Mutations in a minibinder against Bradyrhizobium LsrR

The starting design was a 64-residue minibinder that laid its first helix across the transcriptional regulator LsrR from Bradyrhizobium, with its second strand alongside. Every structure and effect described here was computed, and none was measured.

Target sequence: MSDQVSLRIAWLYYMENLTQAEIGERLGLTRARVNRMLSEARNSGIVSIRLNSEFASCTELEHQLRERCGLDDAVVIPSPENPELVASLIGMAAGAYLSKFLEEKRPRTVGIGWGATLRETIRHVTPAEYPELWVVSMMGGLSRGLELNTFEIAGELARRLHAKCSYLAAPIYASNRRSRDTFMAQEVYAEVLELVGRLDLALLSLGDLSPRSLLVRHGLPPDVAIDDLRAAGAVGDVLGQYLDQSGRQINHGINSRAIALPIEKLAKTPTVMLIAGGTNKAPVIAAALQGRIGKVLVTDEKAAAGALKLIGKRQ

Starting design: MRRRRRISETTMKNPTRDEIAIAVAEARALRFRLGLGPNTTITITLTRDDDGDTTLRVEIVEDE

Structure prediction before any mutation:
Amino acid sequence: MSDQVSLRIAWLYYMENLTQAEIGERLGLTRARVNRMLSEARNSGIVSIRLNSEFASCTELEHQLRERCGLDDAVVIPSPENPELVASLIGMAAGAYLSKFLEEKRPRTVGIGWGATLRETIRHVTPAEYPELWVVSMMGGLSRGLELNTFEIAGELARRLHAKCSYLAAPIYASNRRSRDTFMAQEVYAEVLELVGRLDLALLSLGDLSPRSLLVRHGLPPDVAIDDLRAAGAVGDVLGQYLDQSGRQINHGINSRAIALPIEKLAKTPTVMLIAGGTNKAPVIAAALQGRIGKVLVTDEKAAAGALKLIGKRQ
Amino acid sequence: MRRRRRISETTMKNPTRDEIAIAVAEARALRFRLGLGPNTTITITLTRDDDGDTTLRVEIVEDE
């Protein structure tokens, strides 16, 4: 009884900003007794308050993601007010998750995608010694040395882990399907393509259609307009391959031009981690979950809630 | 009977929403790095002193 009253008093005081006198009026207690109970809660050094807080919401979203979307695990952080913080905060949680995964599972091969959220993830990986680990880029890159380039991200992870590193040293897109196929058949790529075909772990971010997307700004071929991808039903991409709201590749030639691990091959990868957040990513996260792309999701509260809402509308 | 021990603690005064989000992300990262299992609780405590100042405490507590 007193524990329940103490929790109600602490909730009213800290979360609803009532004065001790107001709490006394509401609960039929003297102000002096309210003060003593608050003092005792503070002095105990351990006051566990179950609040309807942003953290409680995150835990419920993690549960729904696991139960409704078939994920092995889900990590949901509170959404920051400043959207510029999303990538760094998700990266912090994902980097720790990845560091523990590497220690426990000791994968032999790790594939890396692209994007700001993956760069932030790598920055938070605990330095370690994995000399037999092979880090490989799963897609081609930009010809310019932008910080979000997949080669740079893969190299940084390999350096932090003292691992081996291989690049699919190619552009993101070929001129057409035939050119892409000829490129992928080159003998010089045989080793990296074998590694990409036998990943133990894949780290993916998800691209949206916004003007902030690196792929939209700098990576699309000159003959491909973003509005054409939208008209074909695109909601975002995985490894430069554009998906509709159901998680299926859109009917557009850009996907056959992508120099990347085909999305279909991700089904053979034991663990695929999706690391993406922000409200703008909710459609592509929903699409990826509908398409069963990924077993682990690290995201923020608003993106998770938005994705679950979109999945519920389609059912 | 089980003992509870505090593994980690982060505190801040008058936190913004961004600072709360940062603190929670840090607590989750620490939980993974320490290998903490389901007998571990992340406890979020808000306290307000008589001057109206708010302190956020994020703790990781383990049942032994």

Along the binder helix, A21, I22, V24, A25, A29 and F32 covered a largely hydrophobic target surface that included F55, P78, L89, M92 and Y97, while binder R17 and R28 paired with target glutamates. This design served as the initial running best.

The first mutant was R17F+F32W+L46I. R17 had formed salt bridges with target E54 and E301, F32 had rested on target A96 and Y97, and L46 had lacked a steady partner. The mutant was predicted to grip the target less firmly than the running best. It could not be placed reliably; losing the salt bridges was one possible cause.

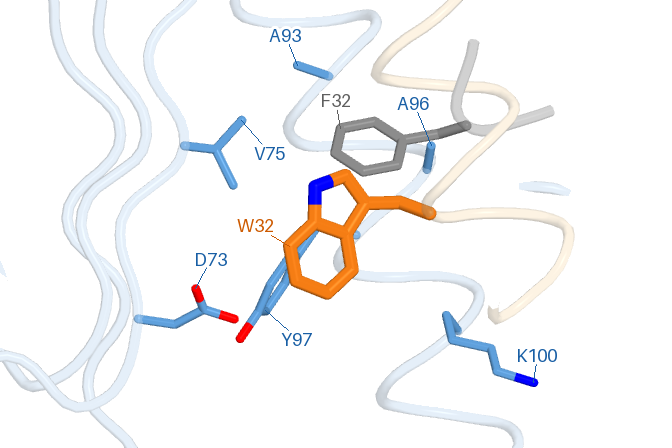
F32W near target A96 and Y97, with the old side chain gray, the new one orange and target residues blue. In every panel, a dashed line is a polar contact in that particular model; the discussion ignores those that don't recur across predictions.

A21M+E26D altered an alanine lying against target P78 and P80 and a glutamate touching target M92. The modelled hold on the target became looser. No dependable pose emerged, though methionine may have crowded the prolines, or the shorter aspartate may have fallen short of M92.

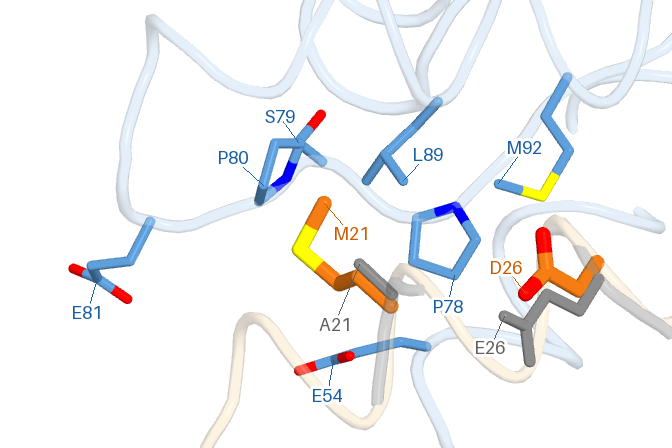
A21M+E26D laid onto the earlier pose, near target P78, P80 and M92.

In R28K+L46P+R48L, only R28 had steady contacts, a salt bridge to target E62 and packing against target V75. The target was expected to be bound better, and this mutant became the running best. The pose shifted: K28 kept the salt bridge, P46 met target S48, and L48 grazed target R42 and N43. The strand may have settled more favorably, but no mutation could be credited alone.

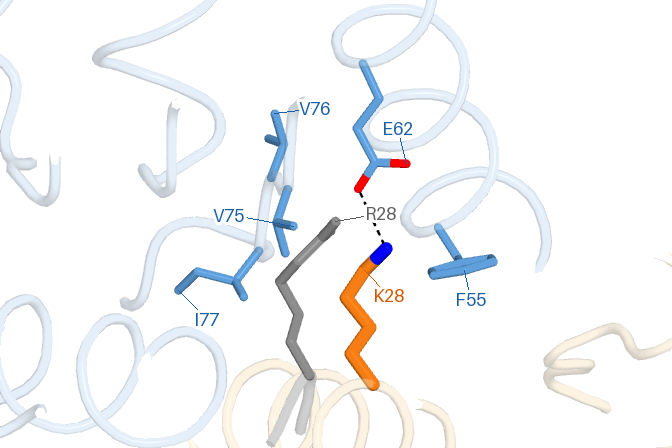
R28K near target E62, V75 and V76.

R17E+F32V replaced an arginine now resting on target E81 and a phenylalanine covering target V75, A96 and Y97. The mutant was computed to be far less sticky toward the target. Its placement was uncertain. Glutamate may have been repelled by target E54 and E81, and valine, a poor helix former, offered less surface.

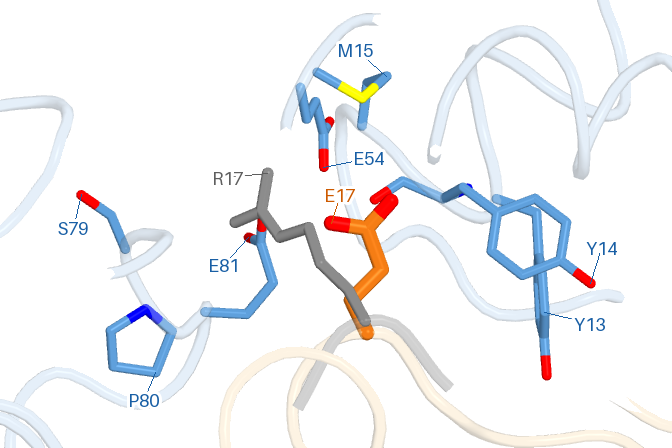
R17E near target E54 and E81.

A25L+P46F enlarged the residues touching target L89 and S48, respectively. Predicted recognition deteriorated sharply. With no trustworthy pose to inspect, crowding at either site remained a conjecture.

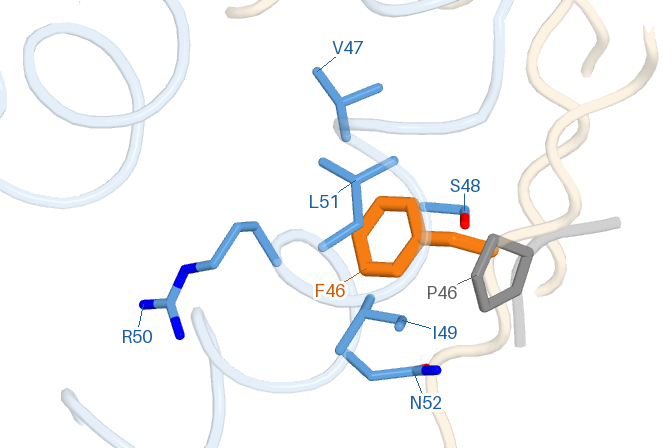
P46F laid onto the earlier pose, near target V47, S48 and L51.

R17I+F32W again changed the residues against target E81 and the target V75, A96 and Y97 patch. The modelled complex bound less tightly than the running best. I17 still touched E81, while W32 exchanged V75 for target K100. The pose moved, bringing binder P46 to target W11 and binder L48 to target L12 and R26. The larger ring may have displaced the helix, although the lost positive charge could also have mattered.

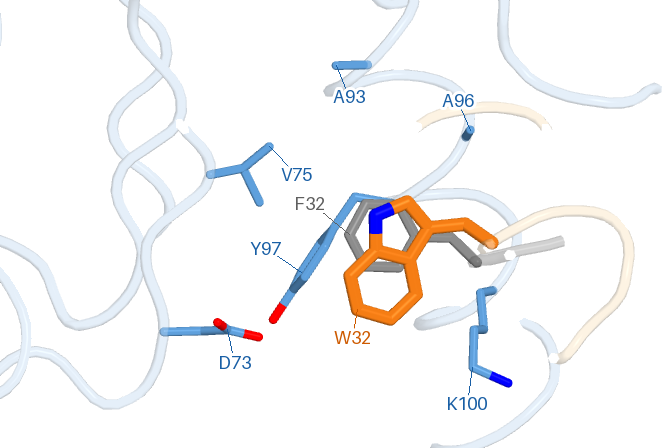
F32W near target V75, A96, Y97 and K100.

R17H+I22E+R33W affected contacts with target E81, L89 and A96, respectively; R33 had also hydrogen-bonded to target T126 and the H124 backbone. The predicted grip was much weaker. The binder found no convincing position, perhaps because a charge now faced a leucine and tryptophan could not reproduce the arginine's hydrogen bonds.

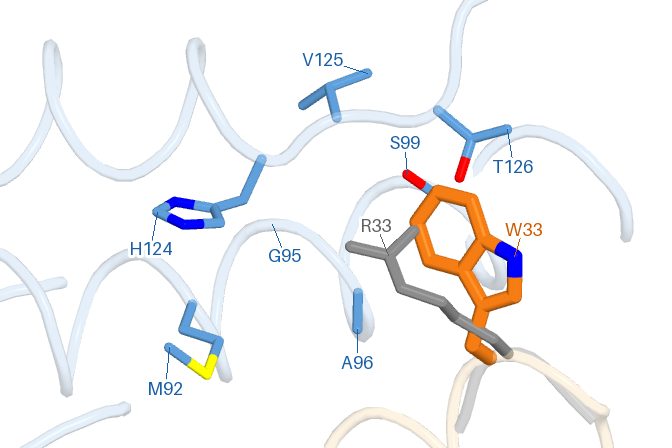
R33W laid onto the earlier pose, near target A96, H124 and T126.

A25V changed only the alanine that touched target L89. It tightened the computed hold and became the running best. V25 reached target I77, P78, L89 and M92. Elsewhere, binder R17 engaged target E54 and F55, and the binder G52 backbone hydrogen-bonded to target Y13. Valine apparently filled a hydrophobic hollow that alanine had left partly empty. The earlier leucine may have been too long, but it had been accompanied by P46F.

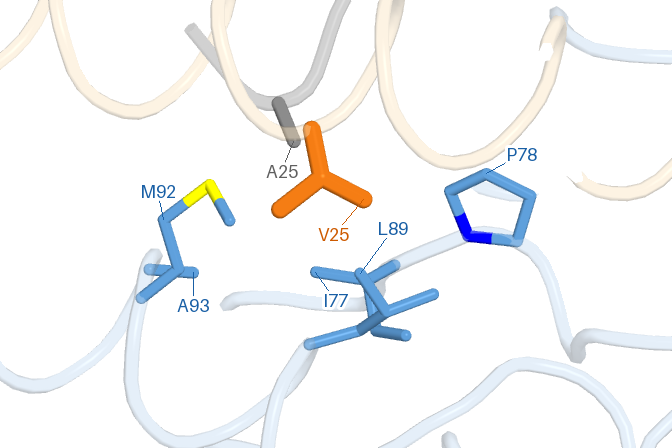
A25V among target I77, P78, L89 and M92.

E26I replaced the glutamate lying against target M92. The target was predicted to be bound far worse than by the running best. No reliable pose was obtained, and the old contact did not explain so large a loss. Both this mutant and the one carrying aspartate suggested that a longer, unbranched, helix-favoring side chain suited the position.

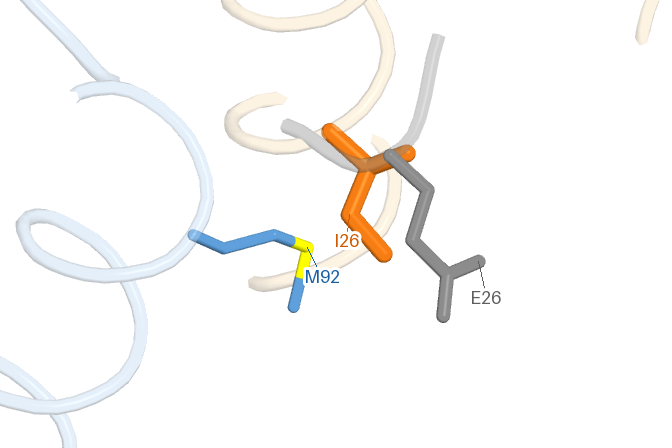
E26I laid onto the earlier pose, beside target M92.

I44F altered a strand residue that leaned on target L51 and F55 and hydrogen-bonded through its backbone to target S48 and N52. It rendered the binder less sticky in the model. F44 retained only F55, while binder A21 and V25 lost target P78, and binder A29 lost target M92. The ring probably pushed both strand and helix out of place.

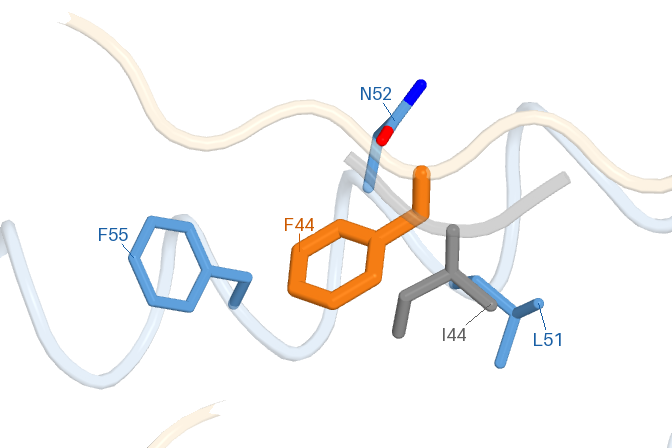
I44F near target L51, N52 and F55.

R17K+K28P+R33E changed three basic residues. R17 had paired with target E54 and touched target M15, F55 and E81; K28 had paired with target E62; R33 had engaged target A96, H124 and T126. Recognition was expected to deteriorate greatly. The pose was unresolved. Proline removed a salt bridge and probably disrupted the helix, though the charge reversal at position 33 may have contributed.

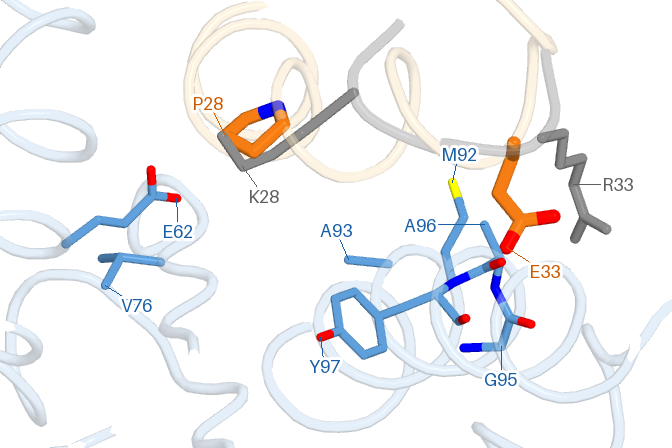
R33E and K28P laid onto the earlier pose, near target E62, M92 and A96.

I20V+A21G+P46N involved I20 against target F55, A21 against target P78, and P46 against target V47, S48 and L51. The predicted complex bound much less tightly. V20 merely brushed target L51, G21 scarcely reached P78, and N46 lost S48. Binder R17, V25 and A29 also lost packing contacts. Smaller helix side chains probably left gaps, and glycine may have destabilized the helix.

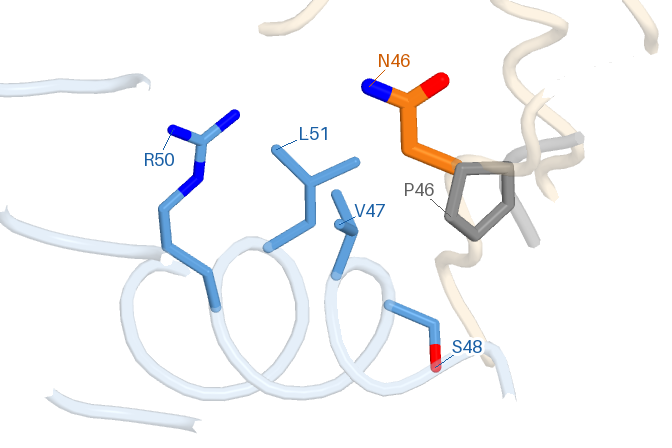
P46N near target V47, S48 and L51.

F32Q put an amide in place of the ring covering target V75, A96 and Y97. The modelled grip was about as firm as before, and the running best was retained. Q32 kept A96 and Y97, and binder R33 gained a hydrogen bond to target S99, but binder A29 and G52 lost their contacts with target M92 and Y13. An aromatic ring thus appeared dispensable here.

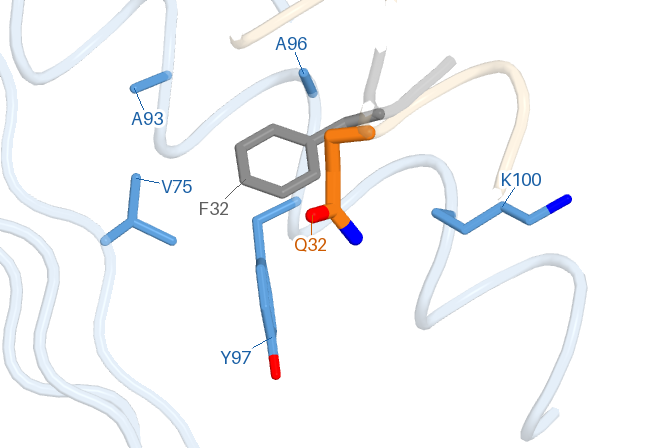
F32Q near target V75, A96 and Y97.

A21V+F32L changed that same phenylalanine together with the alanine on target P78. The predicted hold tightened, making this the running best. V21 touched target F55, P78 and P80; L32 touched target V75, A93 and A96; and binder K28 gained a hydrogen bond to the target V76 backbone. Medium-sized aliphatic groups seemed to fit these sites more closely, although their contributions were not separated.

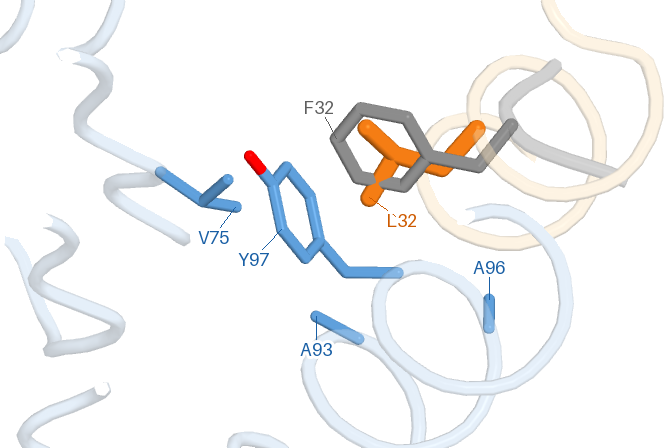
F32L near target V75, A93 and A96.

L30T+L36P changed a helix residue and a loop residue, neither in steady contact with the target. The target was expected to be bound worse. T30 still had no partner, and P36 only skimmed target E104. Binder R33 reached target S99 and binder L56 reached target Y14, while binder P46 lost target L51. These changes offered no clear explanation; the leucines may have supported the binder's own fold.

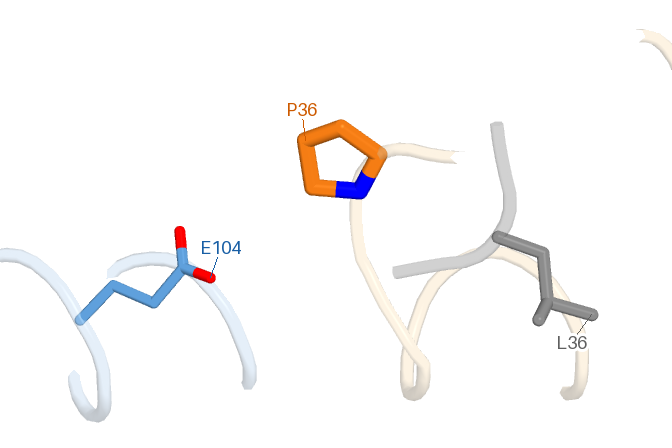
L36P near target E104, with the old binder laid onto the new pose.

In N14R+I22S+L48V, loop residue N14 had grazed target N17, I22 had rested on target L89, and L48 had lain against target Y14 and R42. The binder was computed to be about as sticky as the running best, which was kept. R14 hydrogen-bonded to the target backbone at Y13, N17 and L18, but S22 nearly lost L89 and V48 lost Y14. New polar contacts may have offset the reduced hydrophobic packing.

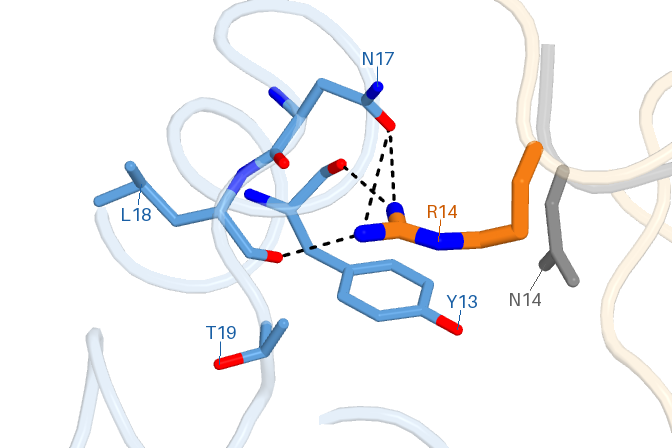
N14R near target Y13, N17 and L18.

The best design overall therefore carried A21V+A25V+R28K+F32L+L46P+R48L. It was predicted to bind far better than the starting design, with a confidently modelled interface.

Final design: MRRRRRISETTMKNPTRDEIVIAVVEAKALRLRLGLGPNTTITITPTLDDDGDTTLRVEIVEDE

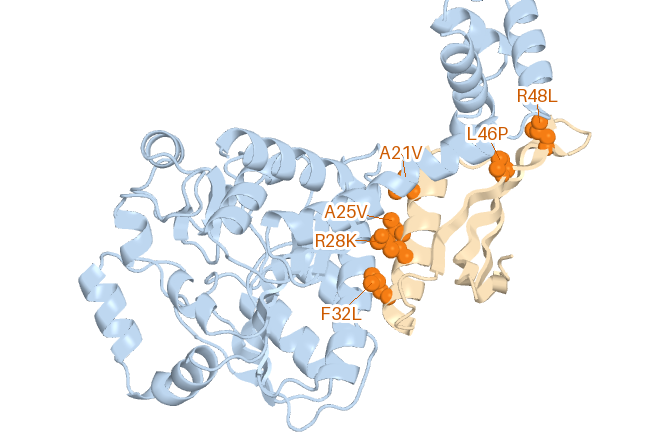
The final complex, with the target pale blue, the binder pale orange and side chains differing from the start as orange spheres.

The predictions favored a helix with compact hydrophobic side chains facing the target: valine at binder positions 21 and 25, over target P78 and its neighbors, and leucine at position 32, near target V75, A93 and A96, where glutamine had also been tolerated. Binder I20 and I22 extended this face to target F55 and L89, and E26 was best left against target M92. Long basic residues bordered it, with binder R17 pairing with target E54 and E81, K28 with target E62, and R33 hydrogen-bonding to target H124 and T126. On the strand, the favored arrangement kept I44 with its backbone hydrogen bonds, P46 against target V47, S48 and L51, and L48 against target Y14 and R42.

The clearest changes to avoid were isoleucine at binder position 26 and phenylalanine at 44, each unfavorable alone in the models. Combined mutations argued more tentatively against bulky residues at 21, 25 and 46, tryptophan at 32, acidic residues at 17, 22 and 33, glycine or proline within the helix, and replacing the leucines at 30 and 36.